Q: The target is a DNA alkylation repair protein from Actinomycetes.

Its sequence: MGGTEWTADRVLAELTPGMRMRDLFDTAKAATRIAPDELDRLFAEPSYEARLAAVCILDFQARHRLGDLALRETYLRHHDRIDNWGMVDRAAPRVIGATVIGGPYDVLHELAKSPDPYRRRTAMTAPLWFVKYGDDTDVRAGIMIAEVLHADPDPLVHKPVGIYLAHAGDRLPEPLTGFLDKHGTTMPRASYRIAVRKRRPTDSD

The starting nanobody, with each chain numbered sequentially: EVQLVESGGGLVQAGGSLRLSCVASGITLSRYVNAWYRQPPGNERDWVATIIRGNTFYADSVKGRFTVSRDNAKNTLYLQMNSLEPEDTATYYCWDNRNQIWGQGTLVTVSS

Here is the predicted structure of the unmutated complex.
Amino acid sequence: MGGTEWTADRVLAELTPGMRMRDLFDTAKAATRIAPDELDRLFAEPSYEARLAAVCILDFQARHRLGDLALRETYLRHHDRIDNWGMVDRAAPRVIGATVIGGPYDVLHELAKSPDPYRRRTAMTAPLWFVKYGDDTDVRAGIMIAEVLHADPDPLVHKPVGIYLAHAGDRLPEPLTGFLDKHGTTMPRASYRIAVRKRRPTDSD
Amino acid sequence: EVQLVESGGGLVQAGGSLRLSCVASGITLSRYVNAWYRQPPGNERDWVATIIRGNTFYADSVKGRFTVSRDNAKNTLYLQMNSLEPEDTATYYCWDNRNQIWGQGTLVTVSS
């Protein structure tokens, strides 16, 4: 097996229904040199494990190719197959977020307008990259995405909105306060509770 | 025209140090993701280090020995390589995210 390149078939041979997630991650990490066409084949597979492995391979590739637009294009091209919240949460910060840090942010707004709640989840999850590695302009851009999504009807979007706002508020307390003053009554309860859970008791300002 | 030009490669004994430079023209490095890669003889191109605004990331094999940095005034990306080992022998390339371009490469040879 030494000189043999990773193929979709080789990845599939390593996957079994109900396998431990650690073993799936180990397989995906080992397969990071898989050719793009073979990765496309994994995304086309019907099984959850194959599609999760494809997403994990992409995320592992992104760790060594931060900001690479080819990886973003692969994610976006296959987004109809990225249809579980865990798949989105695994890859969106590195695969998407690292490509939009510093602007422009148009791809996030396009995702936020999608009728697909998994794409809207990607729009809100990707900006978590900004909280760690971005400047204040980037973090404010993510707050603008939260503004678009703050009353989203789908529960898949509620938690990511709350999570982003909680982290953004640690960086930018006054923008968060203004956001909650403006939108707090229209936010789903789950989003609101998560967004405020990190706030410190302070003055009324 | 957008261009990346690496320099600073050469022959060095194991344990030695080299500083690679990548000068950019036609773009401003300070706003974009930039990286160093290397291609050992007969092998595929491997990632070495990345800088994003002011954050740095390193491959495990070079962590603690190599340092990536950027001088915005000179529009130049650097790779300081210390404690060089024979397995660090490779052609080193810089890469720019925005333009999706590579430099021409600079050869580093580390002798035992």

A: Every structure and effect on binding here comes from computation, not experiment.

Q: Do the binder mutations N55G and R98K improve affinity?

A: No, predicted affinity drops, so the starting design remains the reference. In CDR2, N55 rests against target Y133 and hydrogen-bonds to its backbone, while R98 in CDR3 only grazes target P104. Glycine removes the side chain making that bond, but the variant has no reliable pose to show which mutation matters.

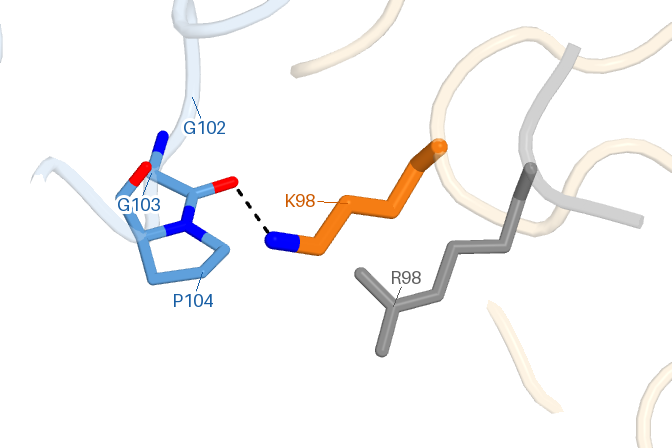
R98K near target G102, G103 and P104, with the old side chain gray, the new one orange and target residues blue. These views use one predicted model apiece and draw its polar contacts as dashes; the text goes by what most predictions agree on, which may be fewer bonds.

Q: Judge the N55G and F57N variant: does binding drop?

A: Yes, predicted binding drops sharply. F57 in CDR2 lies against target L66 and Y133, so these mutations replace both the ring and the amide that meet Y133. Smaller residues plausibly leave that patch poorly covered, although the variant's placement is uncertain.

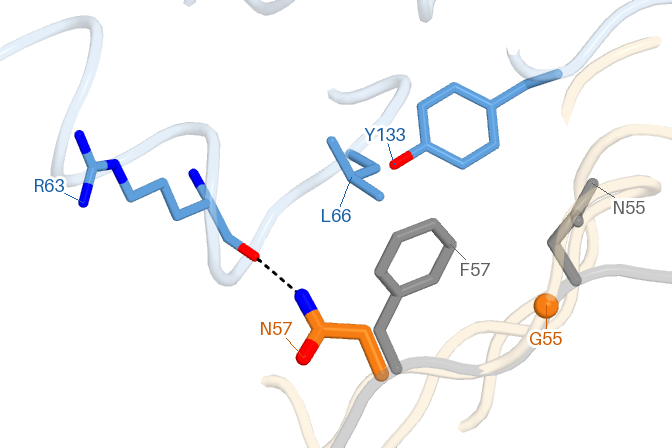
F57N and N55G with target R63, L66 and Y133.

Q: If the reference acquires W95K and N97L, which way does binding move?

A: Steeply downward, the prediction says. In CDR3, W95 covers target G67 and D68, and N97 hydrogen-bonds to the G67 backbone. No dependable pose emerges, but lysine lacks the broad ring and leucine's side chain cannot hydrogen-bond, so either could hurt.

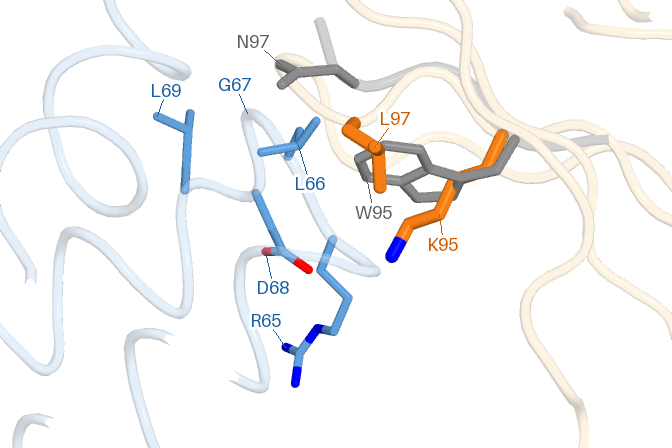
N97L and W95K beside target residues R65 through L69.

Q: Does combining V33I with N55P improve affinity?

A: Yes, predicted affinity improves, and this becomes the reference. In CDR1, V33 only brushes target L66, G67 and A98, whereas I33 settles against L66, A98 and I101, suggesting a better hydrophobic fit. P55 still touches target Y133 without asparagine's hydrogen bond. Nearby, binder R53 trades its salt bridge with target D135 for bonds to the Y133 and G134 backbones, and binder N97 loses its bond to target G67. Neither mutation can take sole credit.

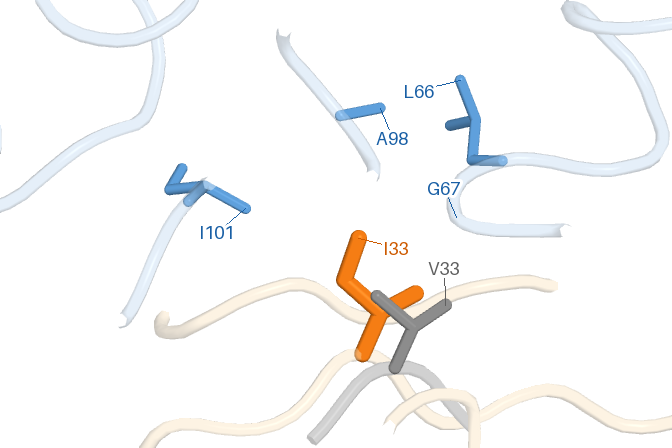
V33I among target L66, G67, A98 and I101.

Q: Judge R31D with W95Q: does binding fall?

A: Yes, computed binding falls heavily. R31 in CDR1 bonds to the target's G102 backbone and forms salt bridges with D135 and D138. Aspartate would bring negative charge toward those acids, while Q95 removes the ring lying on target D68. Both explanations are inferences, since the variant cannot be placed reliably.

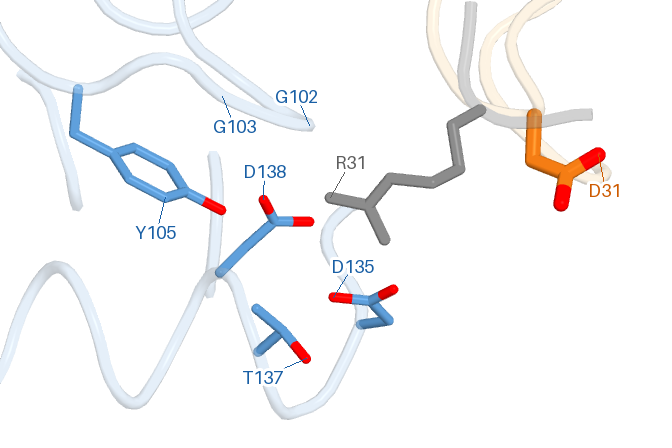
R31D near target G102, D135 and D138.

Q: Suppose the reference takes I52M and R98W. Where does binding go?

A: Far downward in the prediction. I52 in CDR2 nestles against target W129 and Y133, and in this reference R98 bonds to the target's G103 backbone. Flexible methionine may fit those rings less well, or bulky tryptophan may disturb CDR3, but the new contacts are unresolved.

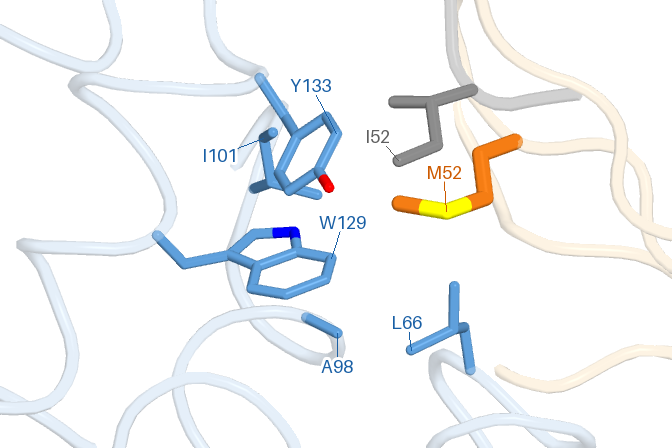
I52M with target L66, I101, W129 and Y133.

Q: Does N97Q alone improve affinity?

A: Yes, modelled affinity improves, and the mutation joins the reference. Like asparagine, Q97 touches target G67, but it also hydrogen-bonds to the backbones of target A98 and T99. The extra methylene probably brings its amide within reach. The gain comes despite binder R31 losing its salt bridge to target D138 and binder F57 slipping off target L66.

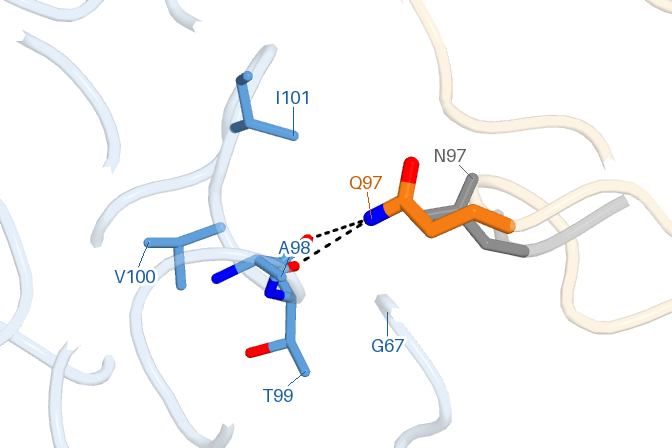
N97Q beside target G67, A98 and T99.

Q: Judge R53S with W95Y: does binding drop?

A: Yes, the predicted drop is large. S53 keeps the bond to the target's Y133 backbone but gives up arginine's contacts with G134 and D135. W95 spans target L66, G67 and D68, whereas Y95 finds no lasting contact. Both replacements seem too small to cover the same surfaces.

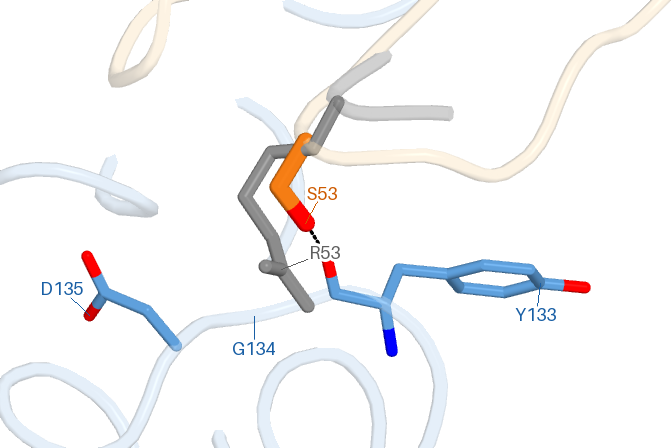
R53S with target Y133, G134 and D135.

Q: With T50E and P55T added to the reference, which way would binding move?

A: Strongly downward, as computed. T50 in CDR2 just skims target L66, and P55 leans on target Y133. Burying glutamate's charge beside a leucine could be costly, and replacing proline could loosen the loop. Without a trustworthy pose, the cause stays open.

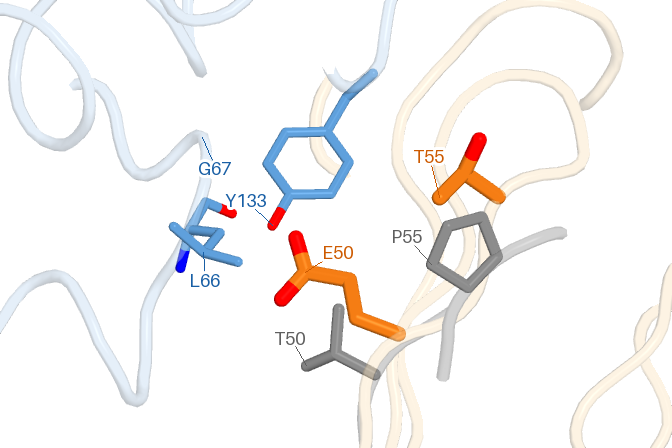
T50E and P55T near target L66, G67 and Y133.

Q: Do N34T and F57R improve affinity?

A: Yes, predicted affinity rises, and both carry forward. Binder position 34, in CDR1, has no stable target contact before or after. F57 rests on target Y133, while R57 hydrogen-bonds to it and reaches target L66, despite the nearby positive charge of target R94. A long chain with a polar tip may suit this mixed surface, though an indirect contribution from T34 remains possible.

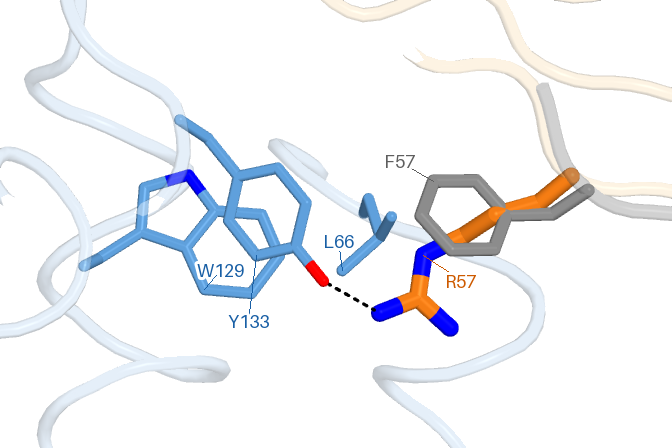
F57R beside target L66, W129 and Y133.

Q: Judge the Y32F and P55Y variant: does binding drop?

A: No, predicted binding climbs, making this the reference. In CDR1, Y32 touches target G102, while F32 spreads across I101, G102 and D135. Y55 retains proline's contact with target Y133 and adds a hydrogen bond to the K132 backbone. Shedding a hydroxyl may let one ring sit closer while the other adds polar reach, but the trial does not separate their effects.

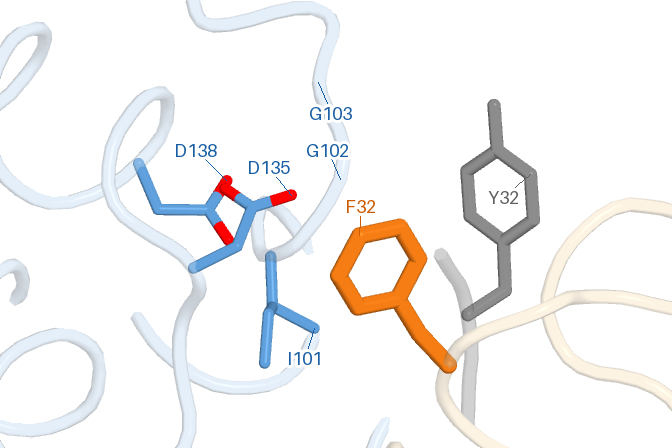
Y32F with target I101, G102 and D135.

Q: If the reference acquires F32T and R53K, where does binding head?

A: A long way down, by prediction. T32 loses the ring's hold on target I101, G102 and D135. K53 still engages target G134 and stays near the like-charged R171, but loses the Y133 backbone bond and the D135 contact. Binder I52 also leaves target L66 and W129. Keeping the positive charge is apparently insufficient in this pairing.

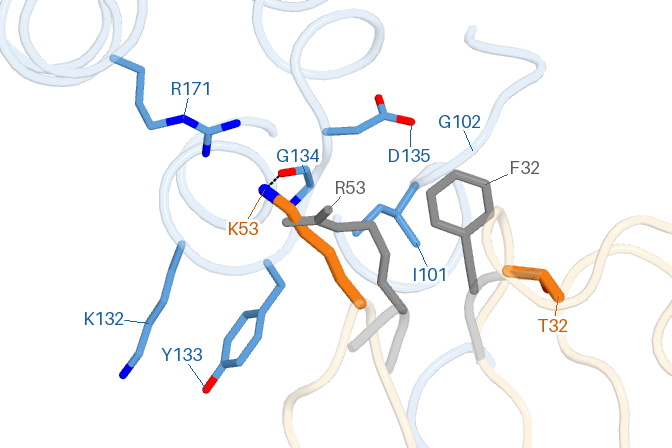
R53K and F32T near target I101, G102, Y133, G134, D135 and R171.

Q: Does I33Y improve affinity?

A: No, computed affinity drops steeply. Y33 retains isoleucine's contacts with target L66, A98 and I101 and even adds bonds to the G67 and A98 backbones. However, binder F32 loses target I101 and D135, and framework E44 no longer lies against target R33. The larger ring may shift its neighbours, costing more than its own new contacts provide.

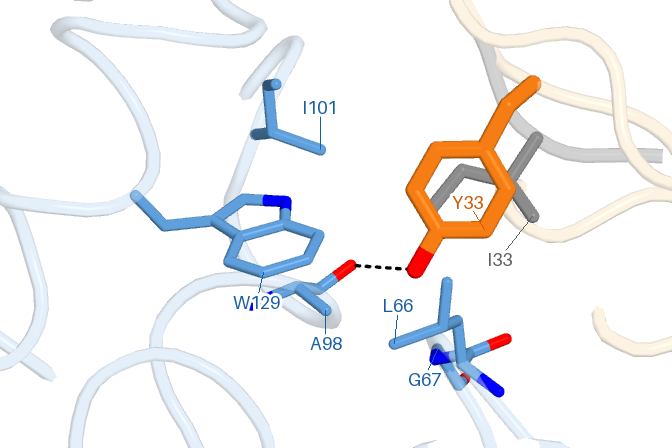
I33Y among target L66, G67, A98 and I101.

Q: Judge Q97I with Q100R: does binding weaken?

A: Yes, modelled binding weakens greatly. These CDR3 glutamines hydrogen-bond to the target backbone, Q97 at A98 and Q100 at G67 and L69. Isoleucine has no polar tip, and arginine changes both reach and charge. Disrupted bonding is a reasonable guess, though the variant's pose is too uncertain to confirm it.

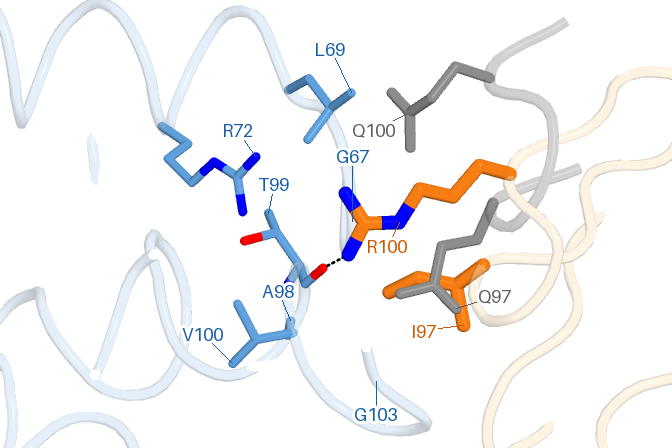
Q97I and Q100R with target G67, L69, R72 and A98.

Q: Were the reference to gain F32M and Q97R, which way would binding move?

A: Sharply downward is the prediction. M32 keeps target I101 and G102 but loses D135. R97 still touches target G67, but bonds to the T99 and I101 backbones instead of A98. Binder R53 exchanges its backbone bonds for a salt bridge with target D135, and binder I52 loses target W129. The longer, flexible side chains may unsettle the fit of CDR2.

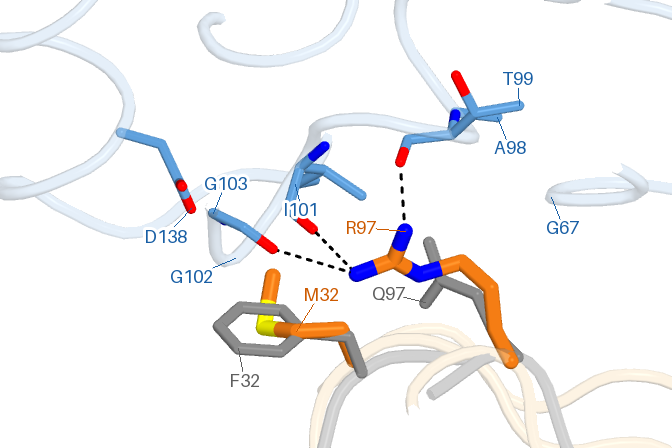
Q97R and F32M near target G67, A98, T99, I101 and G102.

Q: Does F32T paired with R53Y improve affinity?

A: No, predicted affinity is about steady, and the reference stays. Of phenylalanine's target contacts, T32 keeps only I101. Y53 gives up arginine's backbone bonds but lies against target I101, G134 and D135, hydrogen-bonds to D135 and D138, and removes a positive charge near target R171. Since F32T fares much worse alongside K53, tyrosine may be compensating for the missing ring.

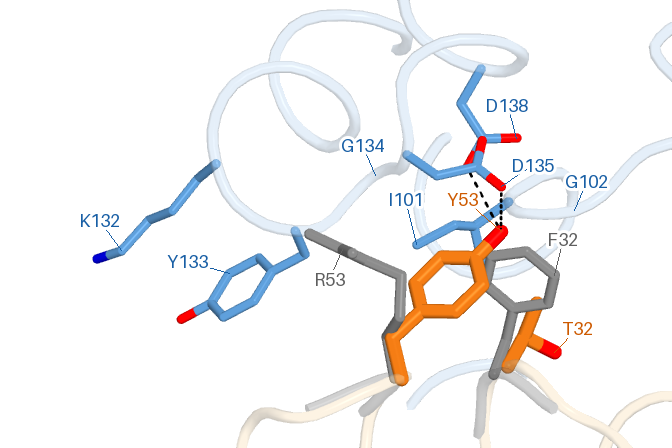
R53Y and F32T with target I101, G134, D135 and D138.

Q: Which design comes out best overall?

A: The one carrying Y32F, V33I, N34T, N55Y, F57R and N97Q. It is predicted to bind far better than the start, and its interface is modelled with confidence.

Its sequence: EVQLVESGGGLVQAGGSLRLSCVASGITLSRFITAWYRQPPGNERDWVATIIRGYTRYADSVKGRFTVSRDNAKNTLYLQMNSLEPEDTATYYCWDQRNQIWGQGTLVTVSS

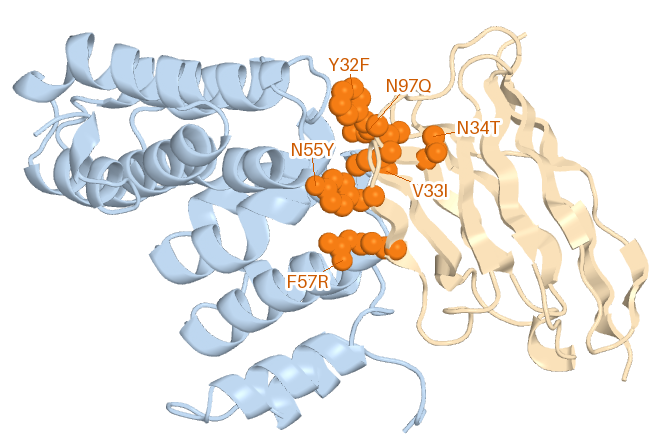
The final complex, with the target pale blue, the binder pale orange and side chains that differ from the start as orange spheres.

Q: What does this target want from a binder?

A: The predictions favor close hydrophobic fit surrounded by hydrogen bonds to the target backbone. In CDR1, that means phenylalanine at 32 over target I101, G102 and D135, and isoleucine at 33 against target L66, A98 and I101. In CDR2, they favor branched I52 against target L66, W129 and Y133, with the long, hydrogen-bonding R53, Y55 and R57 along target K132 through D135.

In CDR3, they favor the broad W95 ring on target G67 and D68, and glutamines at 97 and 100 that reach the target backbone. N97Q is the only gain isolated to one mutation. The framework also contributes, though no trial varies it: acidic E44 and D46 pair with target R33, while Y37 and W47 meet target H64.

The clearest thing to avoid is bulky tyrosine at binder position 33. Less certainly, because the mutations come in pairs, the predictions disfavor acids at 31 or 50, glycine at 55, serine or lysine at 53, replacing W95, and aliphatic residues or arginine at 97. They favor new contacts that fit with the rest of the interface over those gained by displacing well-seated neighbours.